# A nanobody against aspartate dehydrogenase

## The starting design and how it sat

We began with a nanobody set against aspartate dehydrogenase from Eubacteriales, or what may be one domain of it. Every structure and outcome here was a computed prediction, and none was checked by experiment.

The target: MFQIFKKVQRKPETQNYDPANQKPILRCSICTGEQVAGFKDLHTGKFTDIMLIKDEKDLAAFKKQYGVTEITKEF

The starting nanobody: EVQLVESGGGLVQPGRSLTLSCAASGSTLSLNEMGWYRQAPGKQRELVAAIIGDSTGYADSVKGRFTISRDNAKNSIYLQMNSLRPEDTALYYCARLNEFSIKPEYWGQGTQVTVSS

Predicted starting complex, target first:
Amino acid sequence: MFQIFKKVQRKPETQNYDPANQKPILRCSICTGEQVAGFKDLHTGKFTDIMLIKDEKDLAAFKKQYGVTEITKEF
Amino acid sequence: EVQLVESGGGLVQPGRSLTLSCAASGSTLSLNEMGWYRQAPGKQRELVAAIIGDSTGYADSVKGRFTISRDNAKNSIYLQMNSLRPEDTALYYCARLNEFSIKPEYWGQGTQVTVSS
């Protein structure tokens, strides 16, 4: 008898992002010093702002939420 | 203890070039977030150029003329200054920047650049 999958499916801890088409970027303002984590579309270059990063705690939270292991800083 | 030592300043004619150097010593800190600032007499210290990771940024007044670079093997950063103008006359400072605020945490003593028309 096949018991299909009554285990509680955990919700994904991460939001979807597509590593084949998107690059995680920490965008930095040279004028204000503000940093915003988000994703750059590798085809269009368009940046989608996701989260303001004020300290290491914010950066760690972004990485965990989106399953990001490495992030690149850009101006 | 972080120590930053600038060098390469001098008196030059308009249109000429200079290269400034900043040697870092006594530090376990990376050179990932570094900047050059300048201060003319009677003015506030202003950002000229910054490097964060592999990305560089410039003040509008120097964009296209100045280039910041880093050499990790020499534990140094540089500022190539081309097409110098009298308004570039200032005391130039190397700074280490906070990795999250991008504000200076440590400064050198500065090196004077004088562009004489």

Numbering runs sequentially along each chain, without an antibody scheme.

One side of the interface gathered around the target's C-terminal end. In CDR1, the binder's E33 made a salt bridge with target K73. In CDR2, A50 rested against target F75, I52 lay across target C28, K73 and F75, and S55 touched target E74 while hydrogen bonding to the backbone of F75. Nearby, framework residue L47 covered target I30.

CDR3 supplied the other side. Its E99 made backbone hydrogen bonds to target Q35 and K73. Its F100 made another to Q35 and nestled among target I53, D55, E56 and L59, while its I102 leaned on target G33.

Each design was built on the best so far, which I'll call the template. Edits always name binder residues.

## Around target K73 and F75

The first design combined I52A, T56I and I102G, and showed a gain in predicted affinity. The binder's A52 gave up target C28 but kept K73 and F75, and its I56 only grazed F75, as threonine had. G102 let go of target G33 and brushed Q35 and K73. Meanwhile, the binder's E33 and S55 settled against target K73 and F75, though some contacts elsewhere slipped. Trimming two bulky side chains may have let the loops seat better. This became the template.

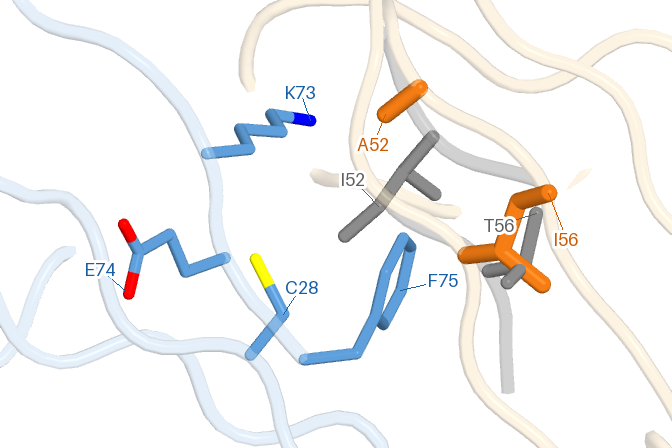
I52A and T56I near target C28, K73 and F75, with old side chains in gray, new ones in orange and target residues in blue. These views use one predicted model apiece and draw its polar contacts as dashes; the discussion ignores those that don't recur across predictions.

Next came E33D, S55A and E99P, and the predicted grip loosened sharply. In the template, these positions supplied the salt bridge and hydrogen bonds to target K73 and F75, but the new design had no reliable placement. Proline restricts the backbone and lacks an amide hydrogen, which made E99P a suspect, though an unproven one.

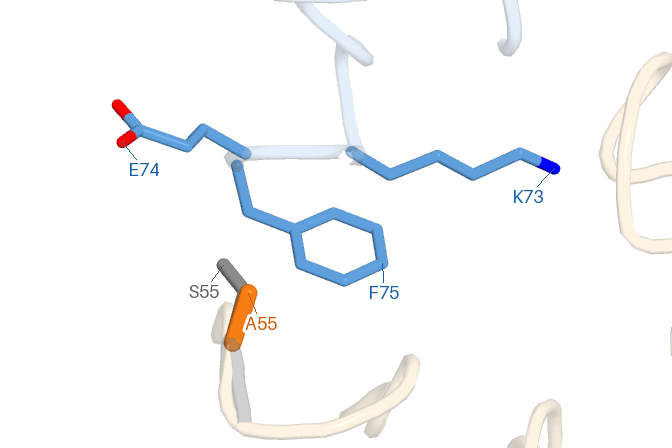
S55A, laid onto the template's pose, beside target K73, E74 and F75.

With A50V, S55Y and G57M, the binder was predicted to hold the target far less firmly. All three original residues were small and lay at or near target F75. Their replacements left the binding mode uncertain, perhaps because they crowded that ring.

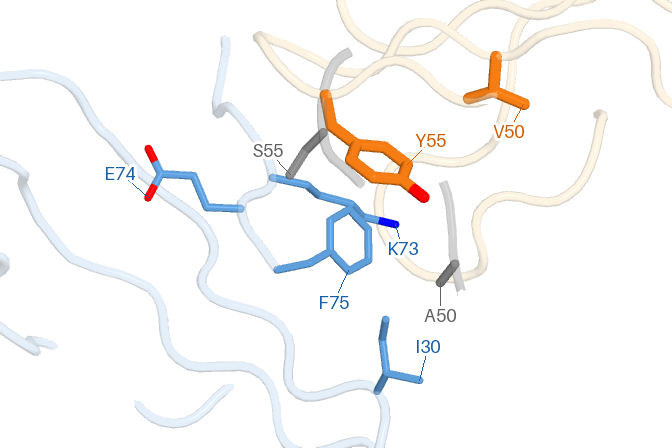
S55Y and A50V with target I30, K73, E74 and F75.

Carrying E33Q, I56M and G57V, the modelled complex appeared much less stable than the template. Glutamine removed the charge that had paired with target K73, while binder positions 56 and 57 had made only glancing contacts. With no trustworthy structure, the lost charge could not be separated from the changes in shape.

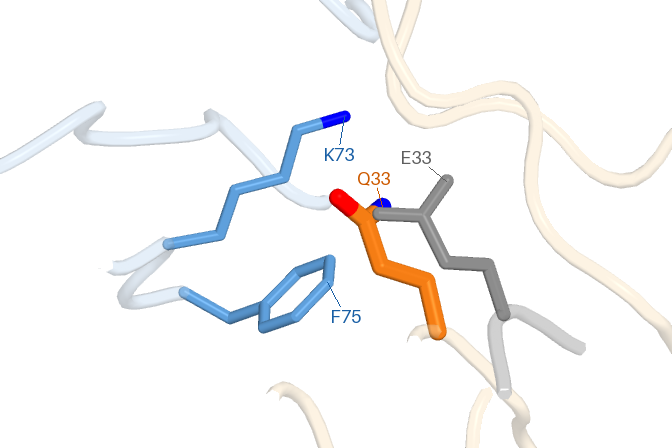
E33Q beside target K73 and F75.

The design with S55R, E99A and S101Y showed a large loss in predicted affinity. The binder's S55 and E99 had hydrogen bonded to the target's C-terminal stretch, and its S101 had skimmed target Q35 and K54. No clear arrangement replaced these. Adding a positive charge and removing a negative one near target K73 may have been unfavorable.

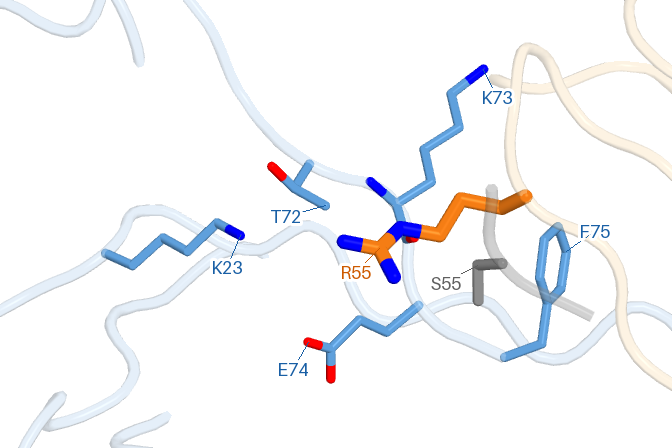
S55R among target K23, T72, K73, E74 and F75.

With T28D, S55A and S101N, the predicted grip tightened. The binder's A55 surrendered serine's hydrogen bond but fitted against target K73 and F75. Its N101 reached further than serine, resting on target K54 and hydrogen bonding to that residue's backbone, and its E99 regained a backbone bond to target Q35. Binder position 28 had no lasting contact before or after. All three edits went into the template, and S55A was evidently tolerable in this company.

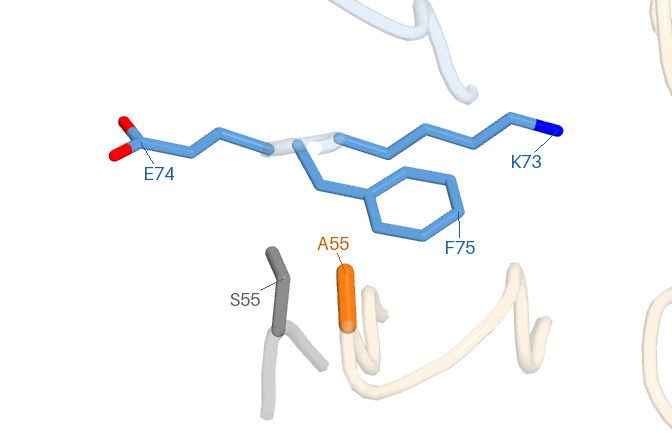
S55A next to target K73, E74 and F75.

## CDR3 and its neighboring loops

With A50F, I56Y and G102N, the binder was expected to hold the target much less firmly. Two aromatic rings arrived near target F75, where alanine had fitted and isoleucine had just reached, and asparagine replaced the glycine beside target G33 and Q35. Crowding was plausible, but the new contacts could not be established.

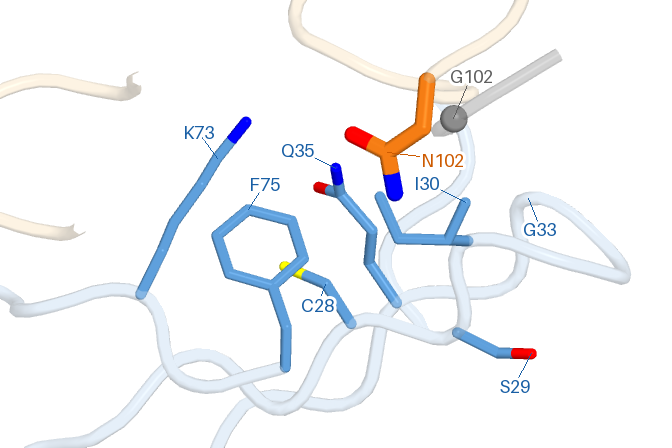
G102N with target C28, I30, G33, Q35, K73 and F75.

Carrying A55G, F100K and G102N, the computed complex looked far less stable than the template. Glycine removed the methyl group that had met target K73 and F75. Lysine replaced the ring that had lain against target D55, E56 and L59. Those acidic neighbors might seem to invite a positive charge, yet no convincing docking emerged.

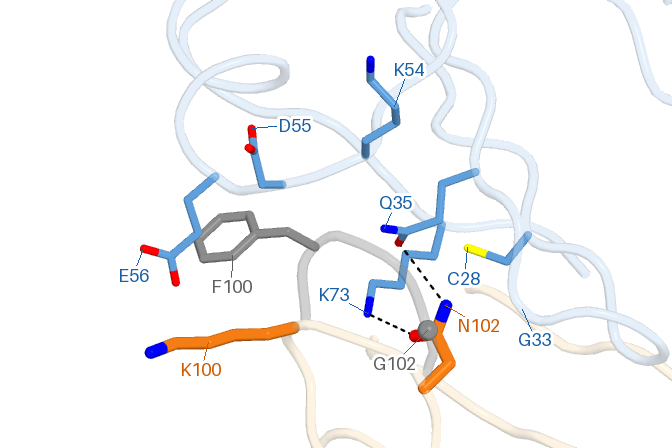
F100K and G102N near target G33, Q35, K54, D55 and E56.

E33N, I56T and G102L together brought a loss in predicted affinity. The binder's N33 kept a hydrogen bond to target K73 in place of the salt bridge, and its T56 remained marginal. L102 gained both packing and a backbone-to-backbone hydrogen bond with target G33. However, the binder's E99 lost its bond to target K73, and its N101 stopped resting on target K54. The gains apparently did not repay the weaker hold on those lysines.

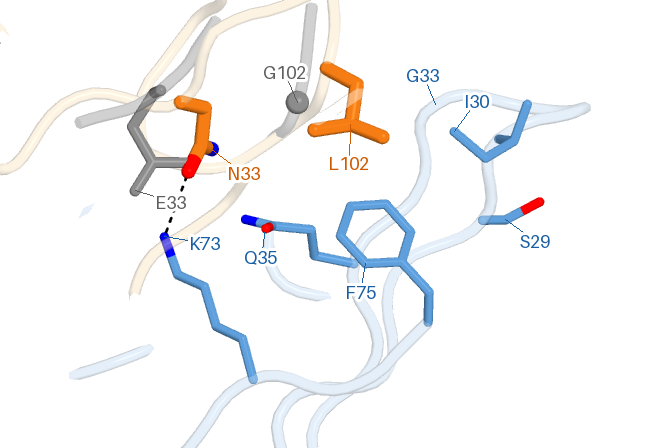
G102L and E33N with target I30, G33, Q35, K73 and F75.

With A50M, A55L and E99W, the modelled grip slackened greatly. Both binder alanines had sat directly against target F75, and E99 had bonded through the backbone to target Q35 and K73. The larger side chains may not have fitted, though the structure was too uncertain to show it.

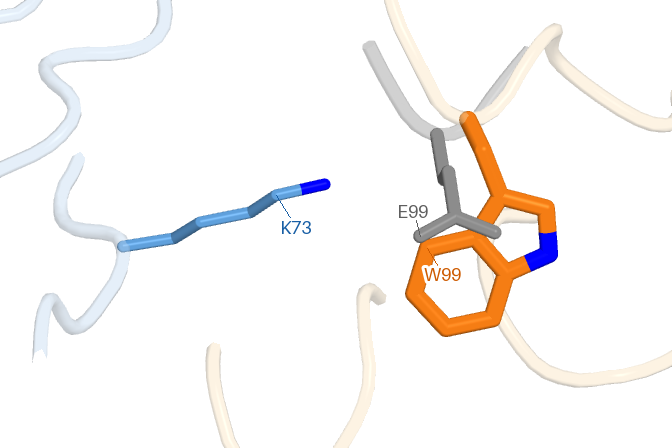
E99W, overlaid on the template's pose, beside target K73.

With L31I, A52V and N101S, the binder was predicted to hold the target about as firmly. Its position 31 still made no steady contact, and its V52 met target K73 and F75 as alanine had. S101 lost the hydrogen bond to target K54 but stayed against it, suggesting that this bond was dispensable. The template stayed as it was.

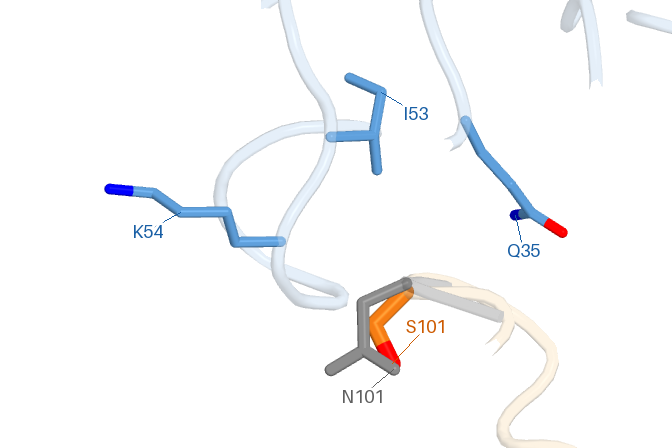
N101S beside target Q35, I53 and K54.

Carrying I56V, F100K and N101Y, the predicted complex appeared much less stable than the template. Binder position 56 had contributed little contact, whereas F100 and N101 had together engaged target Q35, K54, D55, E56 and L59. No dependable pose remained, and the missing phenylalanine was again a possible cause.

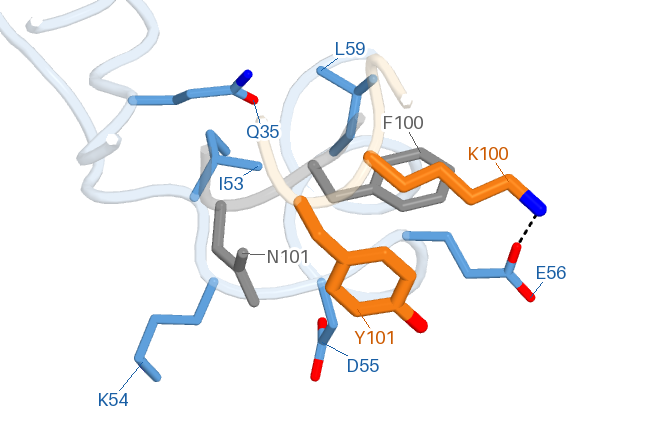
F100K and N101Y among target Q35, K54, D55, E56 and L59.

The design with I56V, G57S and F100R showed a steep loss in computed affinity. The first two edits altered light contacts near target F75, and the third put arginine where the ring had met target D55, E56 and L59. The binder's position was unresolved. As with lysine, a flexible, charged side chain may have been a poor substitute for a flat, nonpolar one.

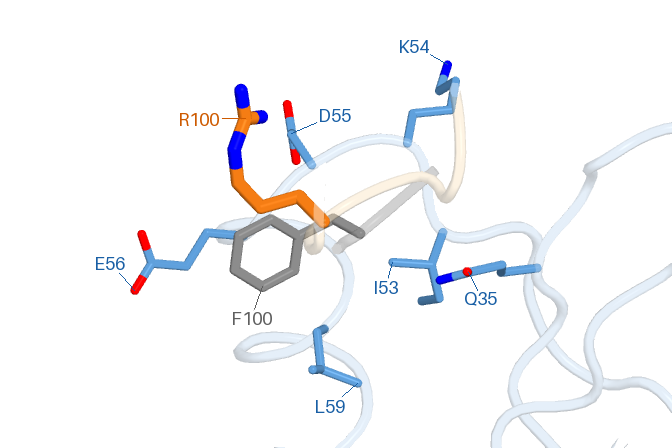
F100R, laid onto the template's pose, with target Q35, D55, E56 and L59.

## Target K73, K54 and the rim of the site

With E33D, G53D and N101S, the predicted grip grew tighter. The binder's D33, though shorter than glutamate, kept the salt bridge to target K73. Its D53 now lay against that same lysine, where glycine had made no steady contact. S101 stayed against target K54 without the hydrogen bond. A second acidic group beside a positive charge offered a reasonable explanation, although no design tested G53D alone. This became the template.

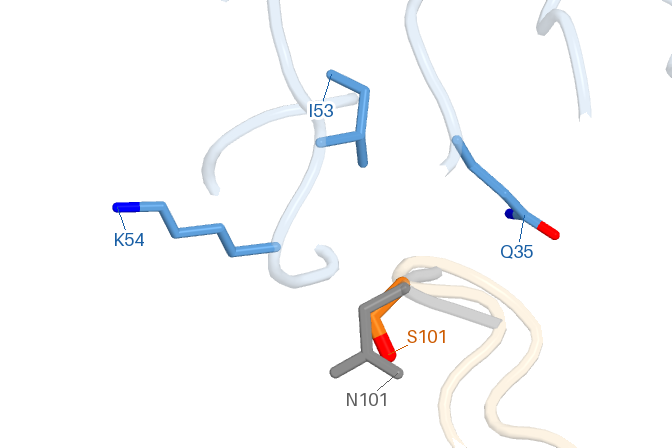
N101S with target Q35, I53 and K54.

With I56T, S101N and G102L, the modelled binder held the target less firmly. Its T56 still only grazed target F75, while L102 spread over target I30, G33 and F75. But the binder's N101 left target K54, its F100 lost the backbone bond to target Q35, and its D53 came off target K73. Its E99 also ended up near the like charge of target E56. Accommodating leucine may have shifted the loop at its neighbors' expense.

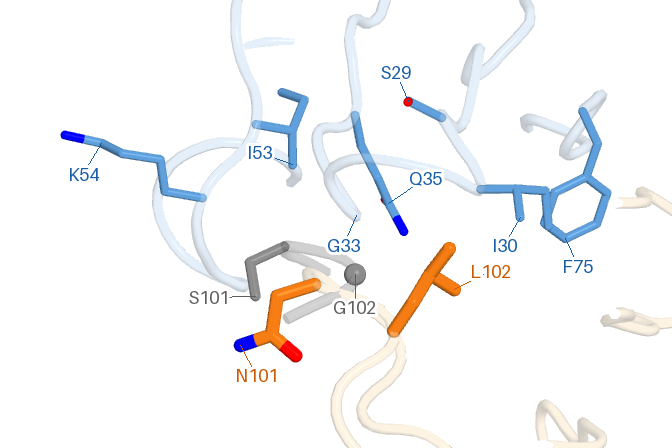
G102L and S101N near target I30, G33, Q35, K54 and F75.

Carrying A55Y, I56L and G57M, the computed complex appeared far less stable than the template. The binder's A55 had rested on target F75, with I56 and G57 at the fringe. The design could not be placed with confidence, and bulk around that ring was once more a possible reason.

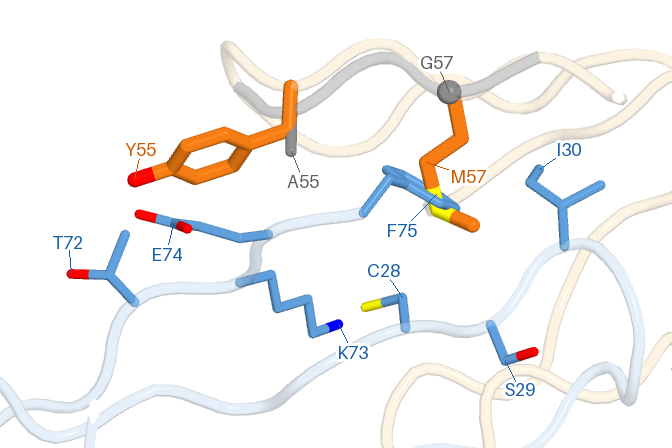
A55Y and G57M, overlaid on the template's pose, with target C28, I30, K73, E74 and F75.

## The interface as a whole

The best design was the template made with E33D, G53D and N101S. Relative to the start, it carried T28D, E33D, I52A, G53D, S55A, T56I and I102G, with position 101 back at serine. It was predicted to bind far better than the starting nanobody, and its interface was modelled with confidence.

Its sequence: EVQLVESGGGLVQPGRSLTLSCAASGSDLSLNDMGWYRQAPGKQRELVAAIADDAIGYADSVKGRFTISRDNAKNSIYLQMNSLRPEDTALYYCARLNEFSGKPEYWGQGTQVTVSS

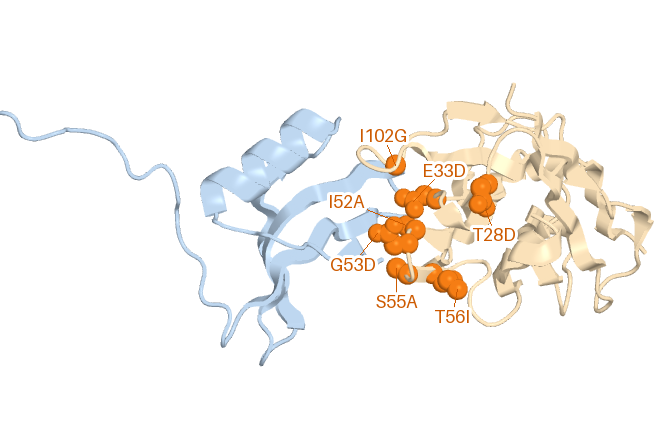
The whole final complex, with the target in pale blue, the binder in pale orange and side chains that differ from the start as orange spheres.

So what did this target want? Since edits always came in groups, the lessons for single positions are inferences. Around target K73, the predictions favored acidic binder residues: glutamate or aspartate at 33, and aspartate at 53. Around target F75, they favored small nonpolar ones: alanine at 50 and 55, and alanine or valine at 52, with glycine kept at 57. The binder's L47, never edited, still covered target I30.

In CDR3, the predictions favored keeping E99 and F100, with their backbone hydrogen bonds and the aromatic ring against target D55, E56 and L59. Serine or asparagine suited binder position 101, beside target K54. Glycine at 102 with isoleucine at 56 fared better than a bulky aliphatic residue at 102 with threonine at 56.

The designs to avoid, by these predictions, enlarged binder positions 50, 55 or 57, removed the charge at 33, replaced E99, or put a positive charge at 100. Even extra packing at 102 was disfavored when it came with a weaker hold on target K73 and K54.